# Side-chain changes in a minibinder against reactive intermediate/imine deaminase

The target is reactive intermediate/imine deaminase from Actinomycetes.

Target sequence: MSQVAPAHPGQARHPYSPVRETETGLVFVAGQLGIADGRIVEGGIAAETKQAFANLRARLGAVGLDPRSLVKITVYLTSMADRNEMDAIYEDALPHPLPARTCIAVAELPYGARIEIDAIGVRDGT

Starting minibinder sequence: QSEAERQAHIADLNGQFETHLGTIQDYYKGELAKARKEAAAKGLSEKLLQGILANIRLTKSEDIHELNHSLKKALAEQ

Predicted starting complex, target first:
């Protein structure tokens, strides 16, 4: 018999921190999906990329940082055919100097998402 | 299995969803209120407060997404 999974809201339900800052000022941001209003946004890779970056900014904002602090981004795609369209959004989302980057295709992402991004930042490093 | 039984199962799944959604909404209403109260007590800047609130709202959105995904899977089995 099918069930809807019970709600256990908050970080105690998730086995990870959305943002973790070390005592030395390194900031690790968990992978961000293009989720808004309780759903993966519609509009394909362009819309999901825009929303994933908005979510990355929200995580940084919680510790008083913004994308200027970023030094590394990892981009996970479910298809490399999407890379050029993603890149157009990516370039507009980030200030210079750009972070180092890894961009790879993976077999799948949670919930059927097209993109996930994680990031490393440094407080007062630039 | 009759159409009436299938529809009763669907109604039950939607009822479970609504109950769990209410739990999520109540929890995050409390979290937002606590964050504002703490920010006022500590004299945090408006910019930092808005970042903290945005982070809470995003986590709420992720929890709701997980719940939506769970309902979608359950309904697909009917």
């Amino acid at each position: 018999m099918s069930q809807v999974a019970p709600a256990h809201p908050g970080q105690a339900r998730h086995p990870y921190s959305p943002v973790r800052e070390t005592e030395t000022g390194l900031v690790f941001v968990a992978g961000q999906l293009g989720i808004a209003d309780g759903r993966i946004v519609e509009g394909g890779i362009a819309a999901e990329t825009k929303q994933a970056f908005a979510n990355l900014r929200a995580r940084l904002g919680a510790v008083g940082l913004d994308p200027r602090s970023l030094v590394k981004i990892t981009v996970y795609l479910t298809s490399m055919a999407d890379r050029n369209e993603m890149d157009a959004i990516y370039e507009d989302a980030l200030p210079h100097p750009l972070p180092a980057r890894t961009c790879i295709a993976v077999a799948e992402l949670p919930y059927g998402a097209r993109i996930e991004i994680d990031a490393i930042g440094v407080r007062d490093g630039t | 299995q009759s159409e009436a039984e299938r529809q009763a199962h669907i109604a039950d799944l939607n009822g479970q969803f609504e109950t769990h959604l209410g739990t999520i909404q109540d929890y995050y209403k409390g979290e937002l209120a606590k964050a504002r109260k703490e920010a006022a007590a500590k004299g945090l800047s408006e910019k930092l407060l808005q970042g903290i609130l945005a982070n809470i709202r995003l986590t709420k959105s992720e929890d709701i997404h997980e719940l939506n995904h769970s309902l979608k899977k359950a309904l697909a089995e009917q």

All structures and outcomes here are computed predictions, not laboratory measurements.

## Candidate 1: Gly51→Phe

The change Gly51→Phe, in the binder's second helix, makes predicted binding far weaker than in the starting design, which serves as the reference, the best design so far. Gly51 only grazes target Ala58, Gly61 and Ala62, and with phenylalanine the binder cannot be placed reliably. A large ring probably has no room so close to this target helix. Gly51 stays.

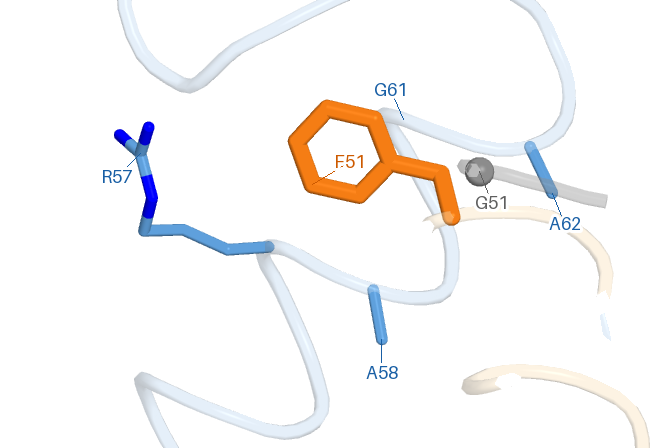
Gly51→Phe is shown with the old side chain in gray, the new one in orange, and target Arg57, Ala58, Gly61 and Ala62 in blue. In every panel, a dashed line is a polar contact in that particular model; a bond that most other predictions lack is treated as absent in the text.

## Candidate 2: His9→Gln

With His9→Gln in the binder's first helix, predicted binding is essentially unchanged. The histidine rests against target Met1, whereas glutamine finds no lasting partner. This contact at the tip of the target chain appears dispensable, and the reference stands.

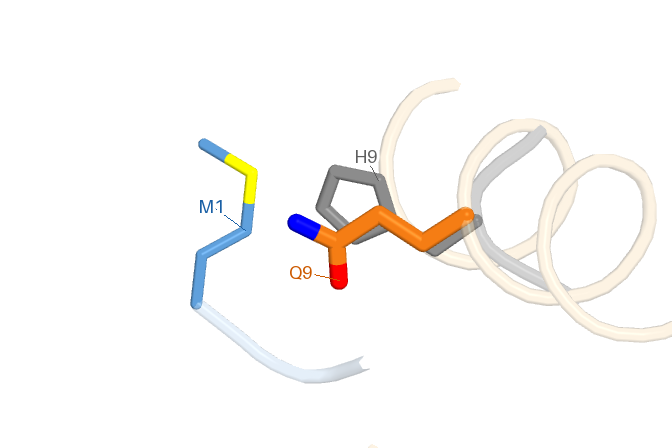
His9→Gln is shown with target Met1.

## Candidate 3: Ser70→Gly

Ser70→Gly, in the second helix, has a roughly neutral predicted effect. Serine forms a hydrogen bond to the backbone of target Ala5, and glycine keeps no steady contact. The bond may be worth little because water can satisfy the same groups. The change is not adopted.

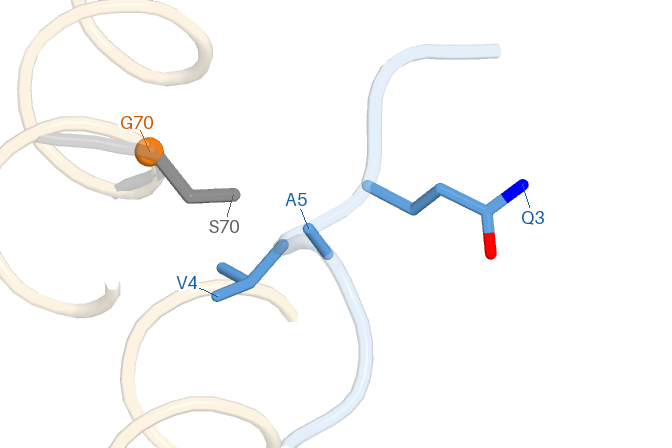
Ser70→Gly is shown with target Gln3, Val4 and Ala5.

## Candidate 4: Tyr28→Arg

In the first helix, Tyr28→Arg is predicted to impair binding. Tyrosine lies against target Pro9, a contact that arginine fails to maintain. Aromatic rings offer proline a flat, complementary face, which a flexible, charged chain probably cannot match. The reference keeps Tyr28.

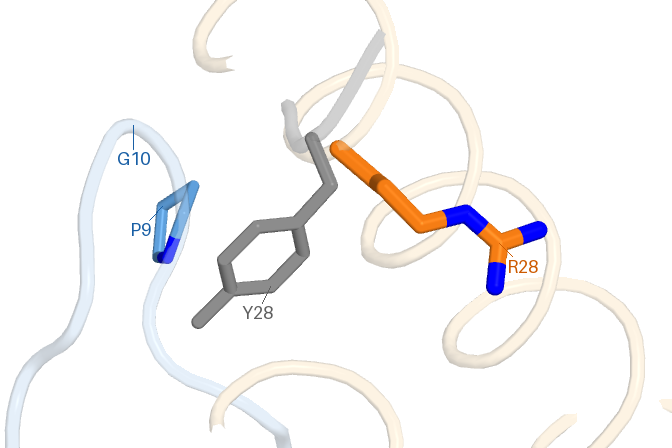
Tyr28→Arg is shown with target Pro9 and Gly10.

## Candidate 5: Tyr28→Asn

Tyr28→Asn, at the same position, reduces predicted binding. Again the contact with target Pro9 disappears. Since a long charged residue and a short neutral one fare alike, loss of the ring is the likeliest common cause, and tyrosine is retained.

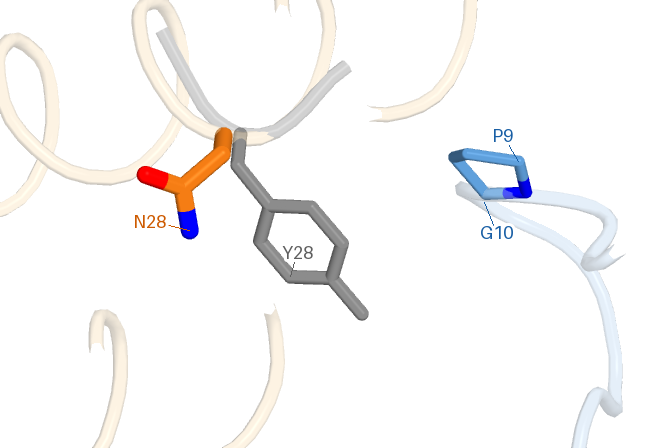
Tyr28→Asn is shown with target Pro9 and Gly10.

## Candidate 6: Leu58→Ala and Leu67→Arg

When Leu58→Ala and Leu67→Arg enter the second helix together, the modelled interface deteriorates sharply. In the reference, Leu58 leans on target Asn55 and Arg59, and Leu67 on target Val4; the candidate has no dependable binding arrangement. Shortening one leucine and putting a charge in place of the other could each spoil nonpolar packing, so neither can be singled out. Both changes are discarded.

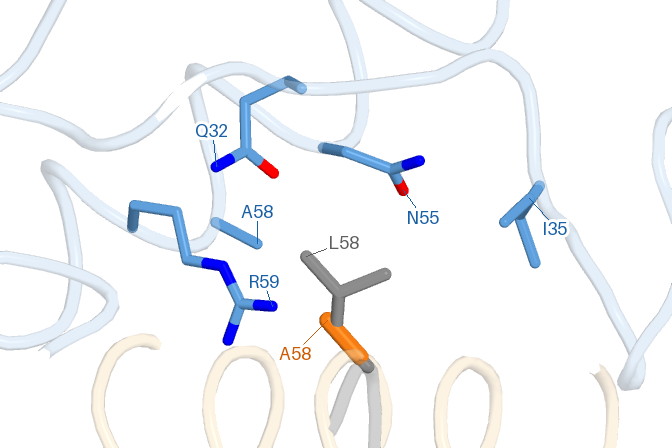
Leu58→Ala is shown with target Gln32, Ile35, Asn55, Ala58 and Arg59.

## Candidate 7: His65→Pro

The predicted effect of His65→Pro, in the second helix, is strongly negative. His65 nestles among target Ile35, Gly38, Arg39 and Tyr111 and hydrogen-bonds to the Gly38 backbone. With proline, no trustworthy complex emerges. Proline lacks the amide hydrogen that a helix needs, so it may distort this segment as well as remove the histidine's contacts. The reference stands.

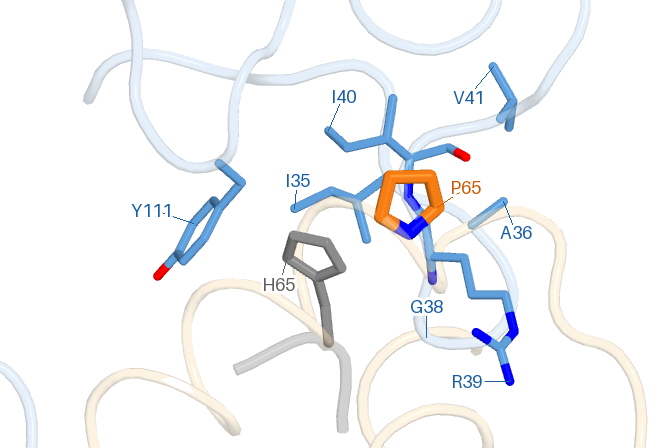
His65→Pro, superimposed on the reference pose, is shown with target Ile35, Gly38, Arg39, Tyr111 and their neighbours.

## Candidate 8: Ile64→Val

Ile64→Val, in the second helix, leaves predicted binding about the same. Both branched side chains touch target Gly38, suggesting that the extra carbon of isoleucine contributes little. Ile64 remains in the reference.

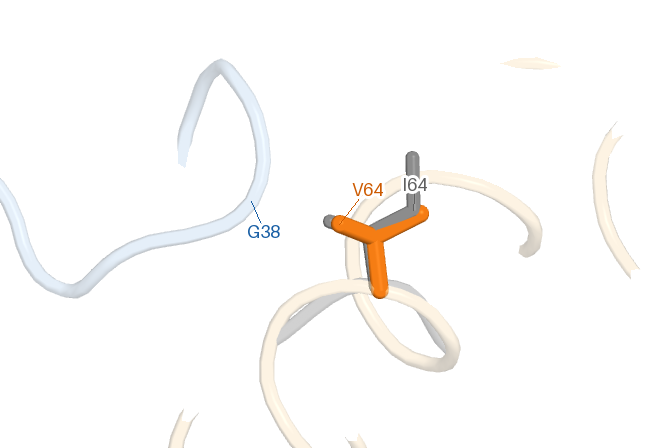
Ile64→Val is shown with target Gly38.

## Candidate 9: Tyr27→Ser and Gly51→Gln

Combining Tyr27→Ser in the first helix with Gly51→Gln in the second makes predicted binding much weaker. In the reference, Tyr27 covers target Pro9 and Gly10, while Gly51 skims the target helix around Ala62. The candidate's position on the target is uncertain. Crowding at position 51 would agree with the phenylalanine result, but losing the tyrosine ring may also matter. Neither change is kept.

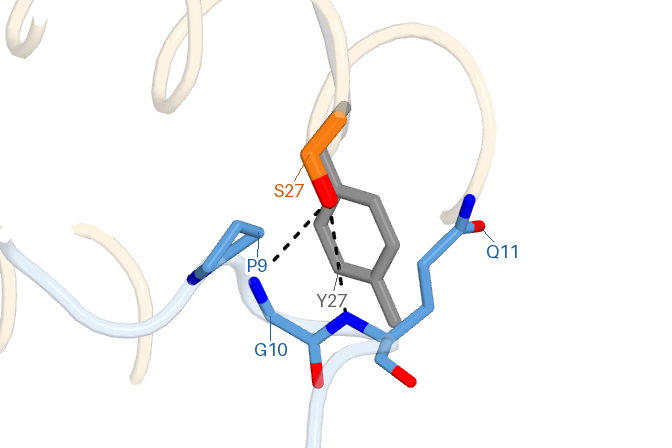
Tyr27→Ser is shown with target Pro9, Gly10 and Gln11.

## Candidate 10: Asn55→Ser

Asn55→Ser, in the binder's second helix, is predicted to improve binding. Like asparagine, serine hydrogen-bonds to target Arg59 through both backbone and side chain. It gives up packing against target Ala62, and binder Thr23 loses its contact with target Pro9. These contacts do not explain the gain, although a smaller residue may hold Arg59 with less crowding. This candidate becomes the reference.

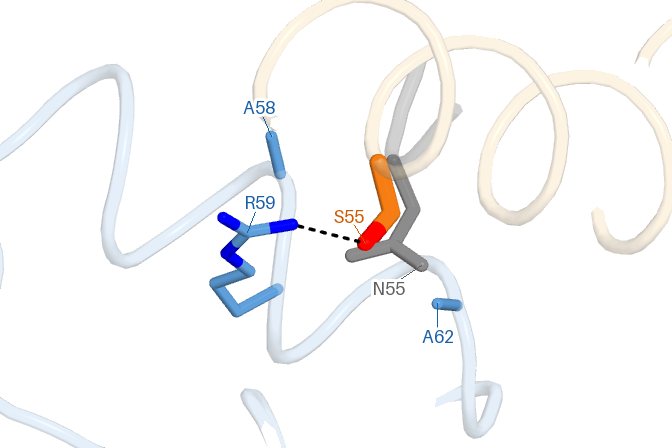
Binder Asn55→Ser is shown with target Ala58, Arg59 and Ala62.

## Candidate 11: His65→Thr and Asn68→Arg

With His65→Thr and Asn68→Arg in the second helix, predicted binding is far stronger. Threonine no longer packs against target Gly38, but preserves the histidine's contacts with target Ile35, Arg39 and Tyr111, and hydrogen-bonds to the backbone of Arg39 as well as that of Gly38. Arg68 retains the asparagine's bond to the Gly38 backbone and also lies along target Arg39, despite their like charges.

Arginines can stack against one another, and the added packing and backbone bond plausibly secure this target loop, though the share of each change is unknown. Both join Ser55 in the new reference.

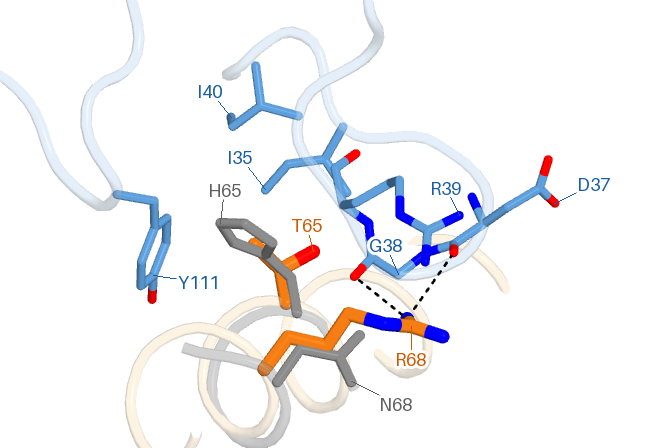
His65→Thr and Asn68→Arg are shown with target Ile35, Asp37, Gly38, Arg39, Ile40 and Tyr111.

## Candidate 12: Thr23→Pro and Glu62→Asp

Thr23→Pro in the first helix and Glu62→Asp in the second together reduce predicted binding. Thr23 touches target Pro9 again in the current reference, whereas Pro23 only brushes target Pro6. Binder Leu13 also loses target Gln3 and Val4, and binder Gln16 loses its bond to the Val4 backbone. Because Asp62 preserves the salt bridge to target Arg59, a first helix disturbed by proline is the likelier cause, though it is not isolated. Both changes are dropped.

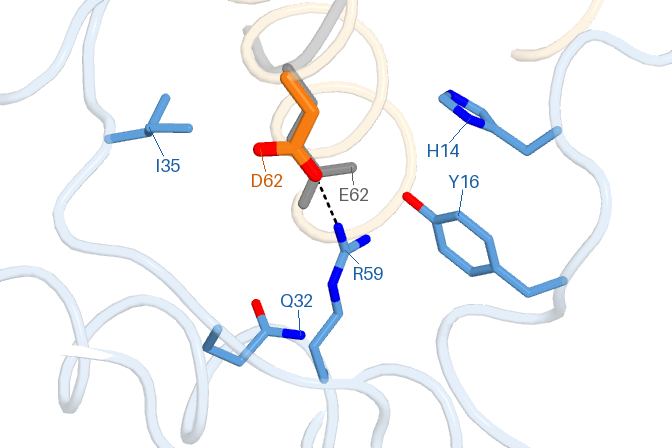
Glu62→Asp is shown with target His14, Tyr16, Gln32, Ile35 and Arg59.

## Candidate 13: Leu48→Ala and Glu66→Val

The second-helix pair Leu48→Ala and Glu66→Val has a negative predicted effect. Alanine loses the leucine's contact with target Val63, while valine still touches target Tyr111 but cannot form the glutamate's hydrogen bond to it. Farther away, binder Ile24 parts from target Ala7, and binder Tyr27 from target Pro9 and Gly10. Either change might shift how the binder sits, and neither is carried forward.

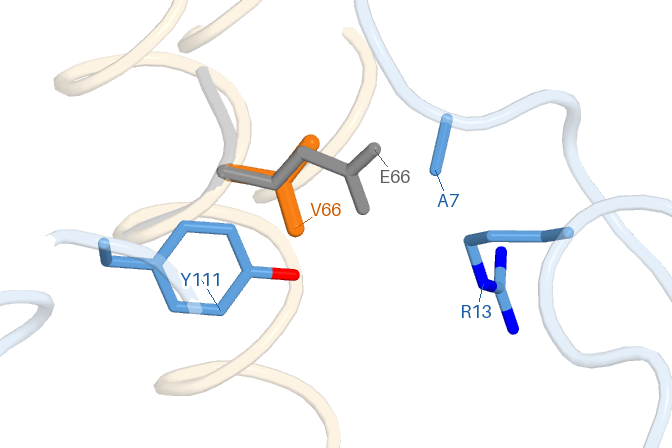
Glu66→Val is shown with target Ala7, Arg13 and Tyr111.

## Candidate 14: Thr59→Asp

After Thr59→Asp in the second helix, predicted binding is practically unchanged. A hydrogen bond to target Arg59 becomes a salt bridge. That arginine already pairs with binder Glu62, so a second carboxylate may gain no more than it costs to strip of water. The reference keeps Thr59.

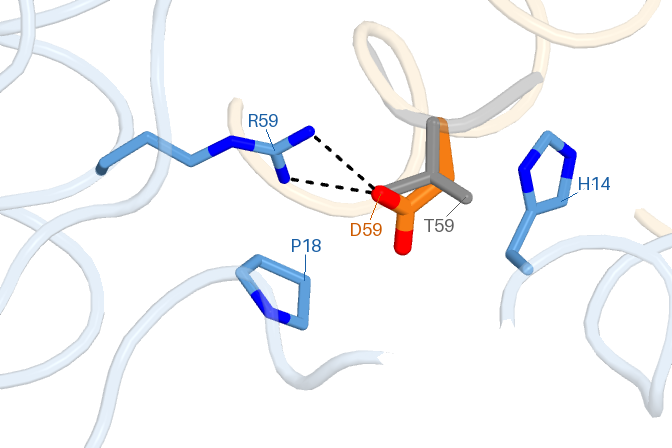
Thr59→Asp is shown with target His14, Pro18 and Arg59.

## Candidate 15: Leu58→Phe and Leu71→Trp

Leu58→Phe and Leu71→Trp, both in the second helix, are predicted to impair binding severely. Phe58 keeps the contacts with target Asn55 and Arg59 and adds target Gln32 and Ile35, while Trp71 meets target Val4 as leucine does. However, binder Leu48 separates from target Val63, and binder Leu67 from Val4. One or both rings may wedge the surfaces apart, so that local gains come at the expense of overall fit. The leucines stay.

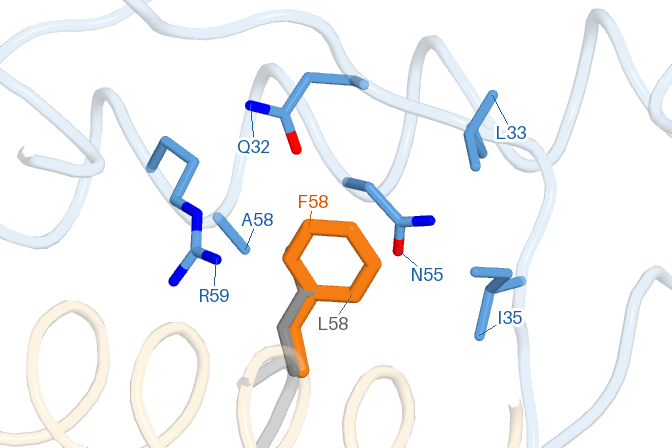
Leu58→Phe is shown with target Gln32, Leu33, Ile35, Asn55, Ala58 and Arg59.

## Candidate 16: Ser61→Thr and His69→Asp

With Ser61→Thr and His69→Asp in the second helix, the modelled interface is about as good as before. Serine's hydrogen bonds to the backbone of target Asp37 and Gly38 give way to threonine's packing against target Ile35 and Ala36. Asp69, like histidine, touches target Tyr111. Binder Leu58 and Glu62 also gain contact with Ile35, and binder Thr65 with Gly38. The new packing may simply offset the lost bonds, and the reference is retained.

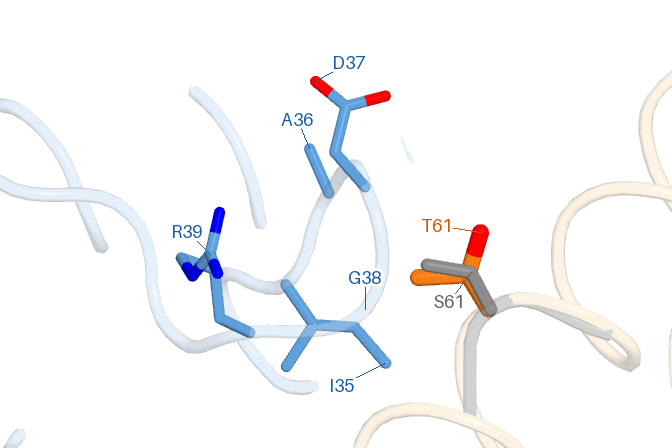
Ser61→Thr is shown with target Ile35, Ala36, Asp37, Gly38 and Arg39.

## Candidate 17: Ser61→Pro and Arg68→Asn

Introducing Ser61→Pro and Arg68→Asn into the second helix greatly reduces predicted binding. In the reference, Ser61 bonds to the backbone of target Asp37 and Gly38, and Arg68 engages target Gly38 and Arg39. The candidate cannot be positioned with confidence. Since earlier references accommodate Asn68, suspicion falls on proline, which lacks the hydroxyl and may bend the helix, but the reversion could contribute. Neither change is adopted.

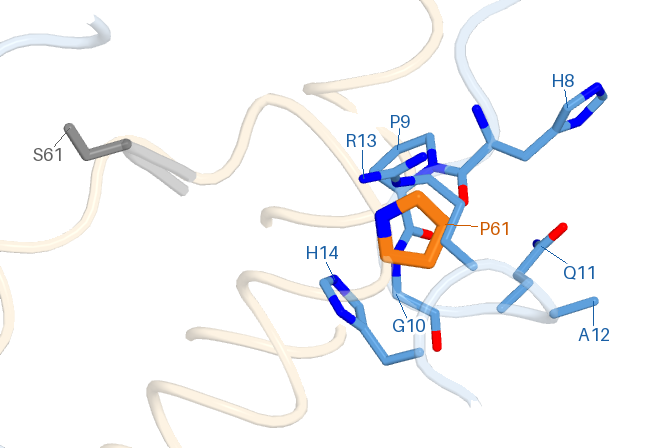
Ser61→Pro, superimposed on the reference pose, is shown with target residues His8 through His14.

## Candidate 18: Tyr27→Thr and Leu71→Lys

Tyr27→Thr in the first helix and Leu71→Lys in the second leave predicted binding much as it is. Threonine keeps the tyrosine's contact with target Pro9 but not Gly10, and lysine takes over the contact with target Val4, presumably through its hydrocarbon stem. New hydrogen bonds, from binder His9 to target Ser2 and from binder His20 to the Val4 backbone, may compensate for any loss. The reference stands.

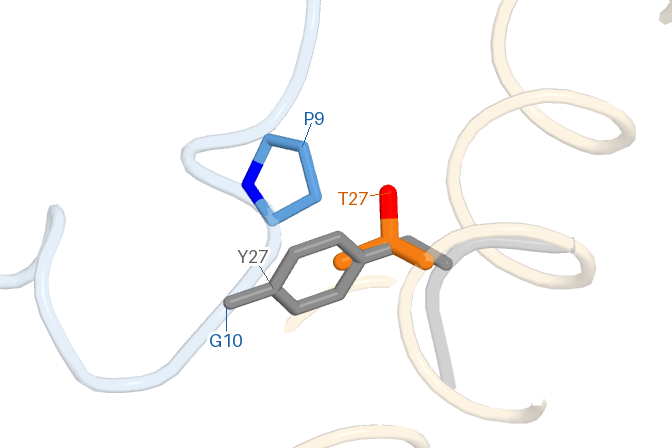
Tyr27→Thr is shown with target Pro9 and Gly10.

## What the target wants from a binder

The best design is candidate 11, which carries Asn55→Ser, His65→Thr and Asn68→Arg. Its interface is modelled with confidence, and its predicted binding is far stronger than that of the starting design.

Final sequence: QSEAERQAHIADLNGQFETHLGTIQDYYKGELAKARKEAAAKGLSEKLLQGILASIRLTKSEDITELRHSLKKALAEQ

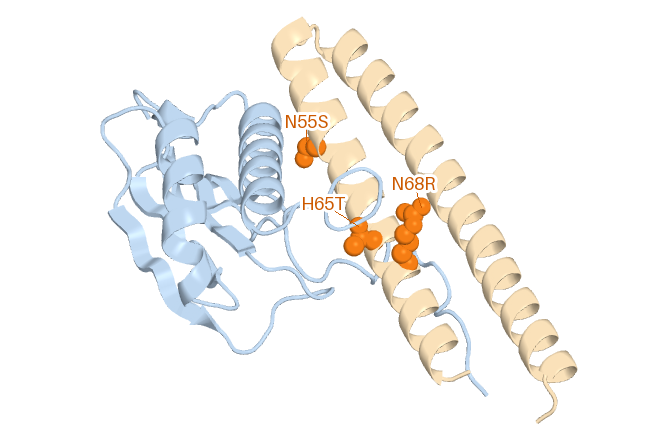
The whole final complex is shown with the target in pale blue, the binder in pale orange, and side chains that differ from the start as orange spheres.

The predictions favor a second helix that offers hydrogen bonds to two target sites. At the loop from Ile35 to Arg39, binder Thr65 and Arg68 together bring the largest gain, combining backbone bonds with packing, while position 61 appears to accept serine or threonine. At target Arg59, serine is preferred to asparagine at binder position 55, and Glu62 supplies a salt bridge; another acid at binder position 59 adds no clear benefit.

Around these sites, the predictions favor keeping glycine at binder position 51, where space seems scarce, and tyrosine at 28, against target Pro9. Paired changes give less direct support for leucines at 48, 58 and 67, and for Glu66 bonded to target Tyr111. Binder Leu13, Gln16 and His20 hold the target's N-terminal segment but are not varied. Positions 9, 64 and 70 tolerate the replacements tried, as do 27 and 71 when given threonine and lysine together.

The changes to avoid, on this computed evidence, are large side chains at 51, loss of the ring at 28, bulky aromatics at both 58 and 71, and proline within either helix.